# A nanobody against a HEPN domain-containing protein

The site on this HEPN domain-containing protein, from a TACK group organism, posed a problem of mixed chemistry. Its largely helical surface placed aromatic and aliphatic side chains among charged and polar ones, so a binder had to cover greasy patches without stranding their polar neighbours. All structures here were models, and all binding outcomes were predictions drawn from them.

Target: MLDYNEFDRWFKSAKLTLESAKHDVSGGFYNWACFKSQQAAEFAVKAYFYGIGQPKTGHTISSLLNLLNAPQDLIDKAKYLDKLYVPTRYPDVWEEETPAYYYTKKEAEEAIKYAEEIIKYVEELWRMLSQKEKEREER

Starting nanobody: QVQLQESGGGLVQAGGSLRLSCAVSGISVDDVVMYWYRQAPGKQRELVAIIIGIQLPQYADSAKGRFTISRDNTKNTVYLQMDNLKPEDTAVYYCNALRDGVHYWGQGTQVTVSS

The two are predicted to dock like this:
Amino acid sequence: MLDYNEFDRWFKSAKLTLESAKHDVSGGFYNWACFKSQQAAEFAVKAYFYGIGQPKTGHTISSLLNLLNAPQDLIDKAKYLDKLYVPTRYPDVWEEETPAYYYTKKEAEEAIKYAEEIIKYVEELWRMLSQKEKEREER
Amino acid sequence: QVQLQESGGGLVQAGGSLRLSCAVSGISVDDVVMYWYRQAPGKQRELVAIIIGIQLPQYADSAKGRFTISRDNTKNTVYLQMDNLKPEDTAVYYCNALRDGVHYWGQGTQVTVSS
């Protein structure tokens, strides 16, 4: 039985996070845009797992996509995003350098593009699963 | 229509605390990116804190460890708890909602921290 409310909660958060990342690019905050792009994709993939009642932990998007048998090109894009994760358990990551100094506009735009592709993939996967579930229930 | 109203500002001694509120109408706080900004006299508006969906809040370096952003969905309100206030925190504080590329701003609330 699918949990549509849990999927929608996580997936809405993914889309809002990506919107905030795009805003960060406009403001020149490329480090925040990169981090939020990683978070957006992670939330989207987790939305699928929460929707099927199999919640996952961790922050490695590529591992989660591999569990879904995602195309290798998408897994490779997820590996790019995995490098951008800034764990909340390591609060000192920011202390030595300003994060904007480490990241370029091009890297932030690429991160956003990859996150959009992962979000689109999850949305389609969920749509197909939801349609199959409705057809099964109608029988 | 979407409206944001800040409250809770005032005069406080250094080391003290204030809690700011941002009451939101016309849209759910769950459906927007919520920000706190501040602007000191003669300075540019600067980001203080962000709360997005289920994500853990994010903070500017100047706010980390002292400020806490939170959300109460039943009151459709976002808060900024400010502890260990310093004179440098003196500013007008604004809440902001982002949805579909559109920013909605409150009118601001003054926070003044005296030494």

Residues are numbered sequentially along each chain, without an antibody numbering scheme. Every substitution was made in the binder, and each candidate was built on and compared with the running best.

## Gly53Gln/Leu56Pro

Gly53Gln/Leu56Pro, in CDR2, increased predicted affinity. Glycine had only grazed the target's Ser13, whereas glutamine hydrogen-bonded to it and rested against Leu16. Leu56 had made no consistent contact, and proline just reached the target's Trp94, while the binder's Ile52 lost Thr17. Either the new hydrogen bond or a stiffer loop may have helped. This became the running best.

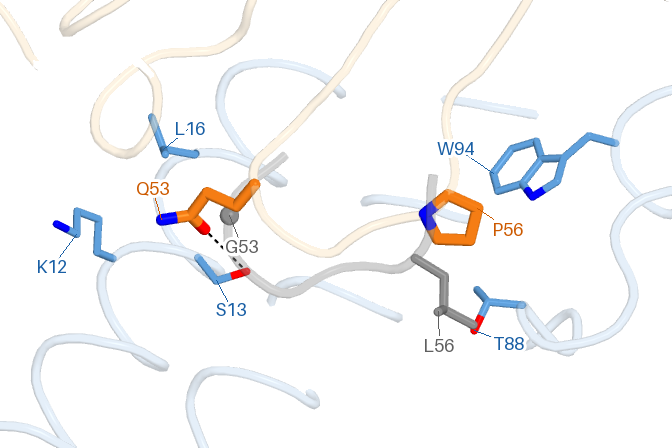
Gly53Gln/Leu56Pro near the target's Ser13, Leu16 and Trp94, with old side chains gray, new ones orange and target residues blue. These views use one predicted model apiece and draw its polar contacts as dashes; the description keeps to bonds found in a majority of the models.

## Arg99Lys

Arg99Lys, in CDR3, was expected to hurt. Arginine had only skimmed the target's Glu19, yet with lysine the complex could not be modelled reliably. The charge was preserved, and so marginal a contact did not explain the loss.

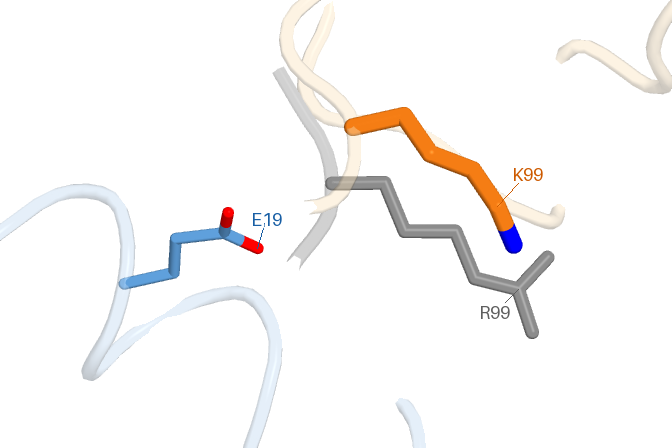
Arg99Lys and the target's Glu19.

## Asp100Glu

Predicted affinity decreased with Asp100Glu in CDR3. The backbone hydrogen bond to the target's Glu19 survived, and the two negative charges no longer sat close together. The contacts therefore offered no reason for the decline.

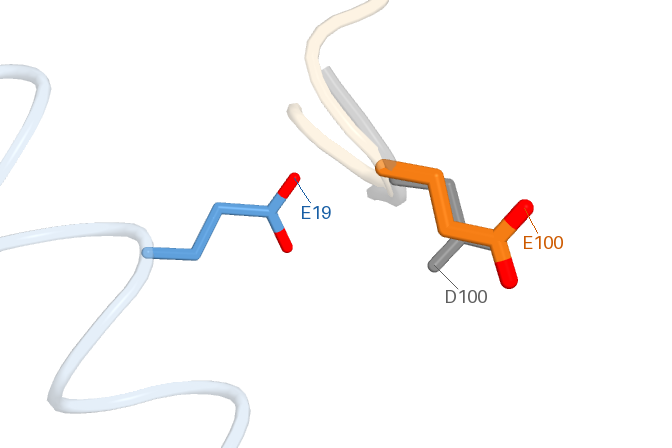
Asp100Glu beside the target's Glu19.

## Ile54Leu

Ile54Leu, in CDR2, was expected to give a much stronger binder. In the running best, isoleucine had leaned only on the target's Trp10, but leucine also met Arg9, Ser13 and Phe43. Moving the branch one carbon farther from the backbone probably improved the fit against this partly aromatic patch. The binder's Ile52 regained Thr17, while Gln53 left Leu16 and now bonded to Ser13 through backbone. Leu54 was carried forward.

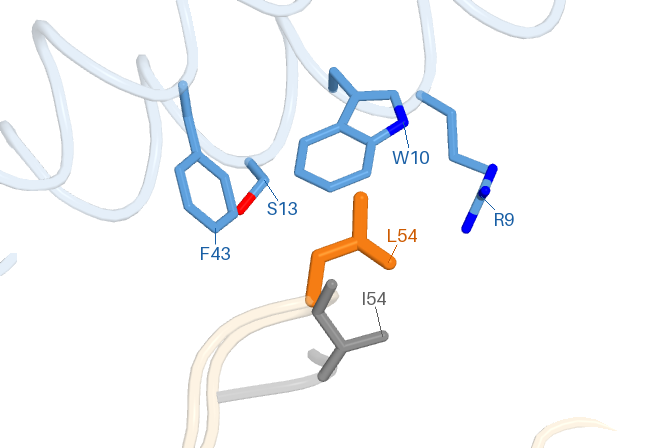
Ile54Leu among the target's Arg9, Trp10, Ser13 and Phe43.

## Leu54Ile/Tyr59His

With Leu54Ile/Tyr59His in CDR2, predicted affinity was far lower. No dependable binding arrangement emerged. Undoing the previous gain was a likely cause, although replacing Tyr59, which had brushed the target's Trp32, could have contributed.

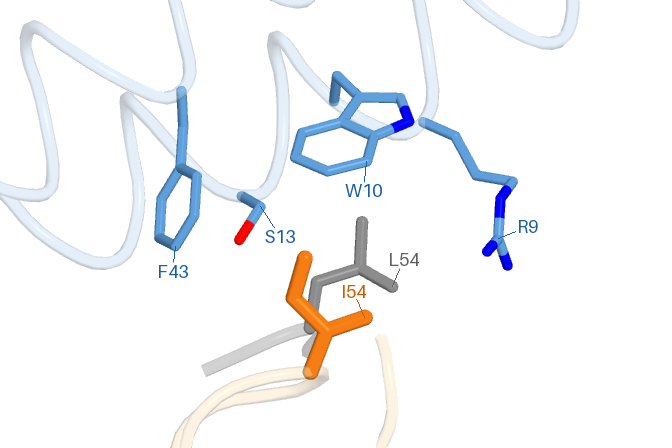
Leu54Ile with the target's Arg9, Trp10, Ser13 and Phe43.

## Leu54Lys/Pro56Leu

Leu54Lys/Pro56Leu sharply decreased predicted affinity. Lysine held none of leucine's contacts, plausibly because a positive charge suited neither the aromatic patch nor the target's Arg9. Leu56 skimmed the target's Trp32 and Arg89, where proline had no lasting partner. The binder's Ile52 also shifted from Leu16 and Thr17 to Ser20.

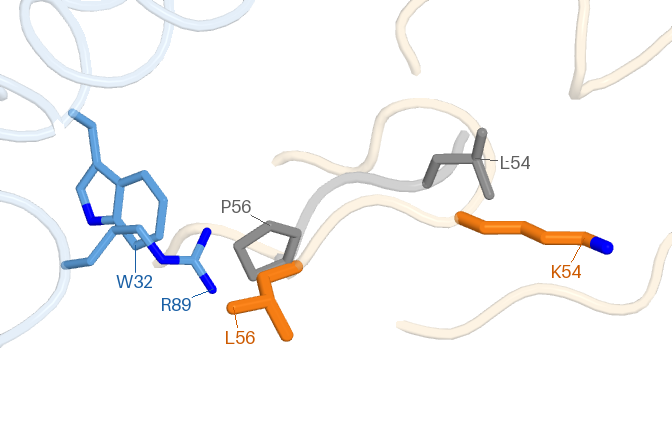
Leu54Lys/Pro56Leu near the target's Trp32 and Arg89, with the old binder laid onto the new pose.

## Asp30Asn/Arg99Ile

Asp30Asn/Arg99Ile was expected to be a far weaker binder. In CDR1, asparagine grazed the target's Lys12 and Leu16 as aspartate had. Ile99 kept arginine's faint contact with Glu19 but not with Leu16. Removing charges near oppositely charged target residues may have mattered, but the contacts changed too little to explain the drop.

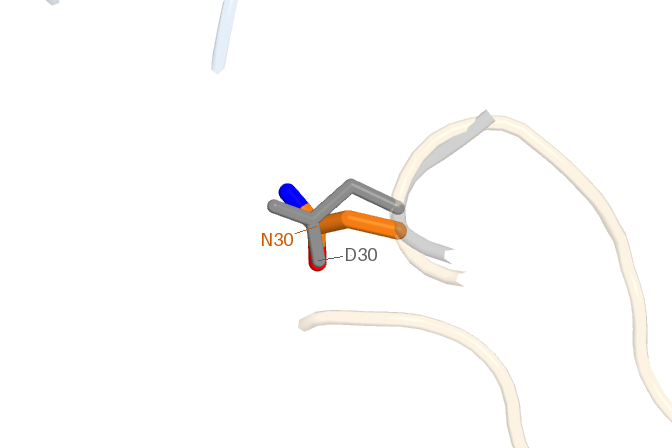
Asp30Asn, with no target residue close enough to be drawn.

## Val32Ala/Ile52Leu

Val32Ala/Ile52Leu left predicted affinity about the same. At CDR1 position 32, either side chain only brushed the target's Leu16. In CDR2, Leu52 kept Leu16 but lost Thr17. The binder's Leu47 gained the target's Phe29 while its Tyr35 lost a hydrogen bond to Ser20, so gains and losses may have cancelled. The pair was not kept.

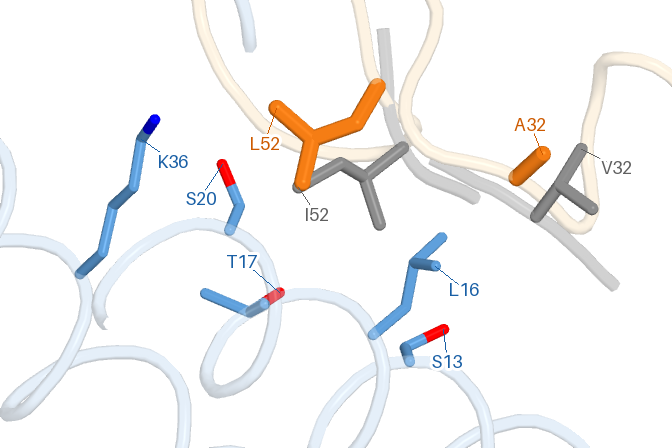
Val32Ala/Ile52Leu near the target's Leu16, Thr17 and Ser20.

## Pro57Arg/Tyr59Asn

Predicted affinity fell steeply with Pro57Arg/Tyr59Asn in CDR2. The model found no convincing placement for the binder. Pro57 had lacked a stable partner and Tyr59 had only grazed the target's Trp32, so their role, if any, may have been to support the loop's shape.

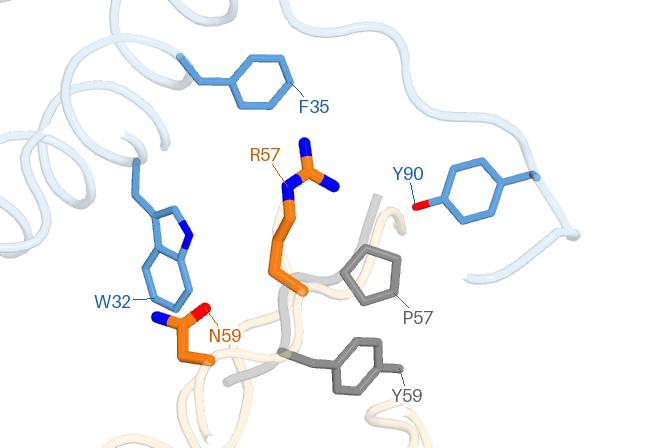
Pro57Arg/Tyr59Asn near the target's Trp32, Phe35 and Tyr90, with the variant laid onto the earlier design's pose.

## Asp100Asn

Asp100Asn made no appreciable difference to predicted affinity and was not kept. The amide removed the like-charge pairing with the target's Glu19 and preserved the backbone hydrogen bond. Taken with the glutamate result, this suggested that side-chain length mattered more here than charge.

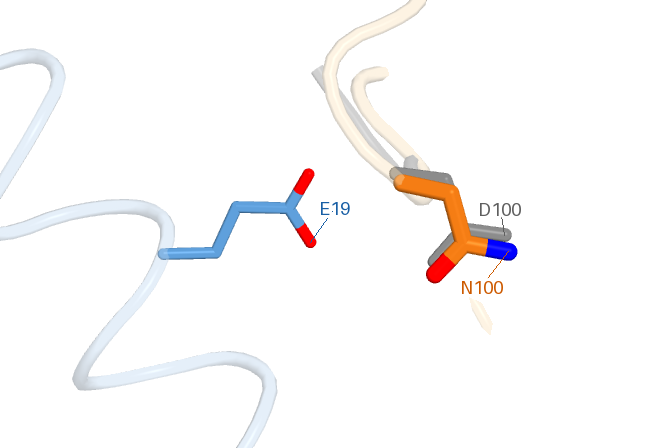
Asp100Asn beside the target's Glu19.

## Ile52Leu/Gln55Ile

Ile52Leu/Gln55Ile, in CDR2, was expected to be a stronger binder. Gln55 had hydrogen-bonded to the target's Thr17 and Gln39 and lain against Phe43. Isoleucine gave up those bonds and nestled against Lys36, Gln39 and Phe43, while Leu52 kept Thr17 but lost Leu16. Nonpolar packing at 55 plausibly outweighed the lost bonds, since Ile52Leu had brought no gain in its earlier pairing, though neither was tested alone. Both entered the running best.

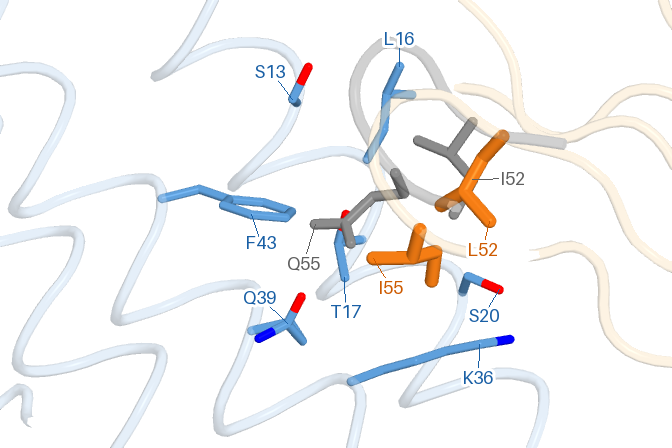
Ile52Leu/Gln55Ile with the target's Leu16, Thr17, Lys36, Gln39 and Phe43.

## Gln53Asn

Predicted affinity was essentially unchanged by Gln53Asn. The shorter amide lost the hydrogen bond to the target's Ser13, while the binder's Asp31 gained packing against Lys12. That bond thus seemed dispensable, but glutamine stayed.

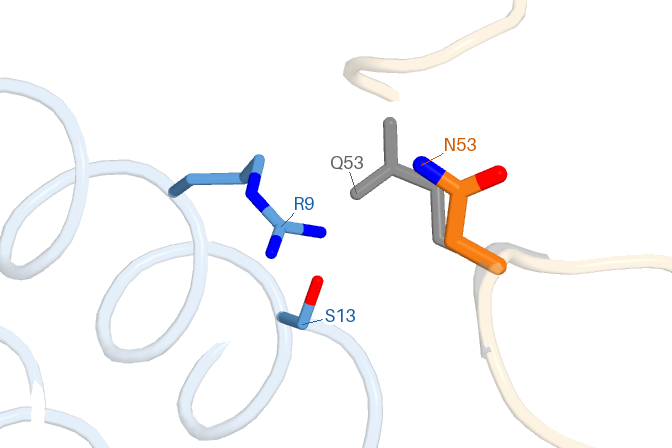
Gln53Asn near the target's Arg9 and Ser13.

## Leu54Phe/Pro56Val

Leu54Phe/Pro56Val was expected to hurt badly. Phenylalanine met the target's Trp10, Ser13 and Phe43, as leucine had. Pro56 had by then settled against Thr88, whereas valine met Trp32, which the binder's Leu47 and Ile50 both lost. A bulkier ring or the loss of proline's rigidity may have displaced the loop.

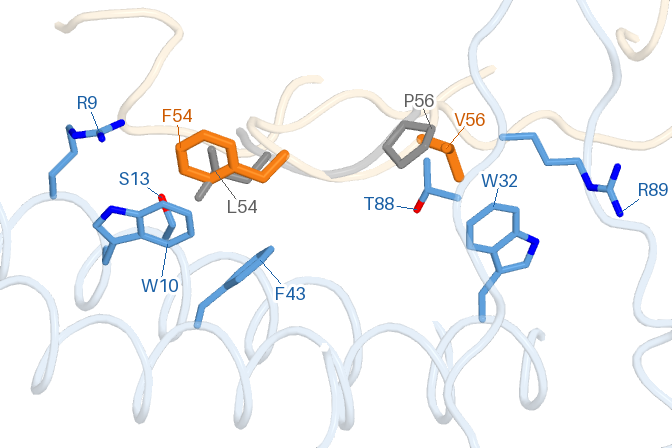
Leu54Phe/Pro56Val with the target's Trp10, Ser13, Trp32, Phe43 and Thr88.

## Asp30Met/Leu98Thr

Asp30Met/Leu98Thr held predicted affinity roughly level. Met30 grazed the target's Leu16 but no longer Lys12. In CDR3, Leu98 had rested on the target's Glu19 and His23, and the smaller threonine only skimmed Leu16 and Glu19. The binder's Leu47 and Ile50 again lost Trp32, but new contacts, including a hydrogen bond from its Gln58 to Asp24, may have compensated. Neither substitution was kept.

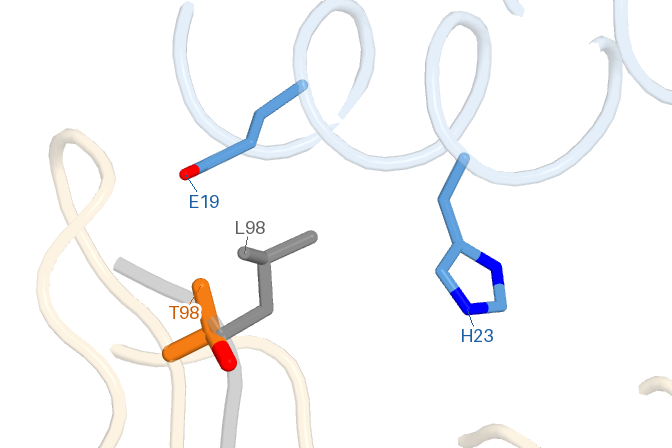
Leu98Thr near the target's Glu19 and His23.

## Leu54Tyr/Arg99Lys

Predicted affinity was much lower for Leu54Tyr/Arg99Lys. Tyrosine retained leucine's partners and added a hydrogen bond to the target's Arg9, but the binder's Ile55 and Gln58 lost their packing against Lys36. Lys99 brushed Glu19 as arginine had. Because Arg99Lys had already been unfavourable alone, the ring could not take all the blame.

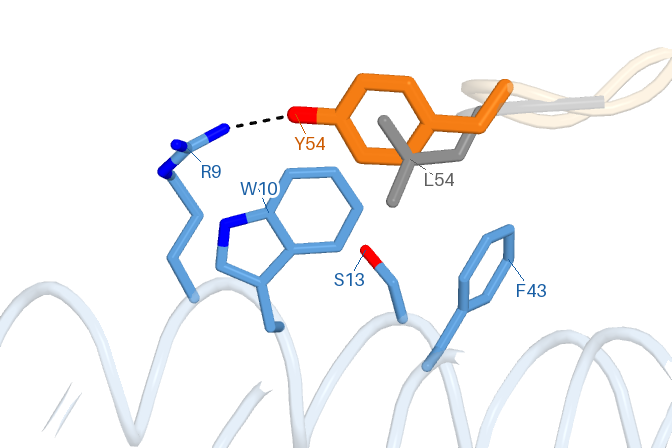
Leu54Tyr among the target's Arg9, Trp10, Ser13 and Phe43.

## Val32Ile/Leu54Lys

Val32Ile/Leu54Lys decreased predicted affinity. Ile32, like valine, only grazed the target's Leu16. This time lysine lay against Trp10, Ser13 and Phe43, but brought its positive charge close to the target's Arg9. Repulsion was a plausible cause, even with the binder's Tyr35 regaining its hydrogen bond to Ser20.

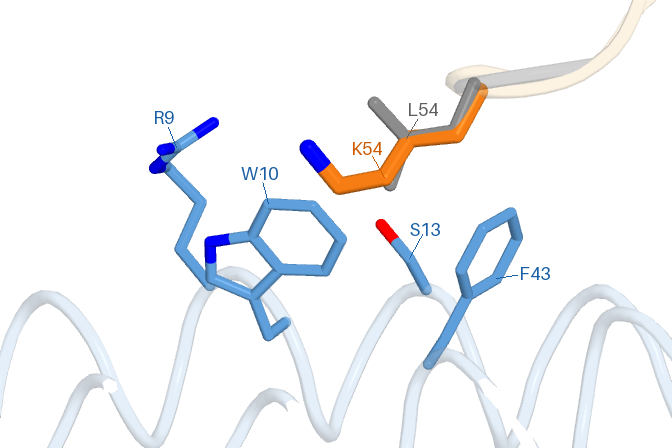
Val32Ile/Leu54Lys, showing position 54 with the target's Arg9, Trp10, Ser13 and Phe43.

## The best design

The best design carried Ile52Leu/Gly53Gln/Ile54Leu/Gln55Ile/Leu56Pro, all in CDR2. Its interface was modelled with confidence, and it was expected to be a far stronger binder than the starting nanobody.

Final nanobody: QVQLQESGGGLVQAGGSLRLSCAVSGISVDDVVMYWYRQAPGKQRELVAIILQLIPPQYADSAKGRFTISRDNTKNTVYLQMDNLKPEDTAVYYCNALRDGVHYWGQGTQVTVSS

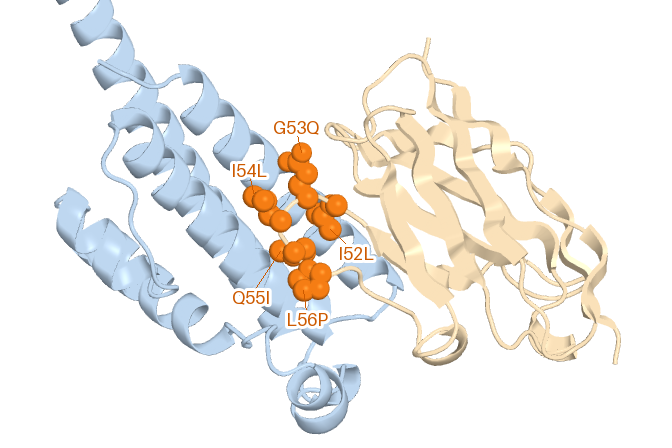
The whole final complex, with the target pale blue, the binder pale orange and side chains that differ from the start as orange spheres.

## What this target wants from a binder

The predictions favored medium-sized aliphatic side chains in CDR2. The clearest case was leucine at 54, against the target's Trp10, Ser13 and Phe43. Isoleucine was poorer there, and candidates with lysine or an aromatic ring all lost predicted affinity, though each carried a second substitution. The favored loop also had isoleucine at 55 against Lys36, Gln39 and Phe43, leucine or isoleucine at 52 near Thr17, an amide at 53 and proline at 56.

Around this core, the binder's Leu47 and Ile50 covered the target's Trp32, Val33 lay against Leu16 and Ser20, and Asp31 formed a salt bridge with Lys12. These positions were never varied. The backbone at 100 and 101 hydrogen-bonded to the target's Glu19, with aspartate or asparagine preferred over glutamate at 100.

The predictions also favored leaving Arg99 in place and, on evidence from paired substitutions only, Pro57 and Tyr59. These residues made little or no contact with the target, yet every candidate that replaced one was expected to be a weaker binder.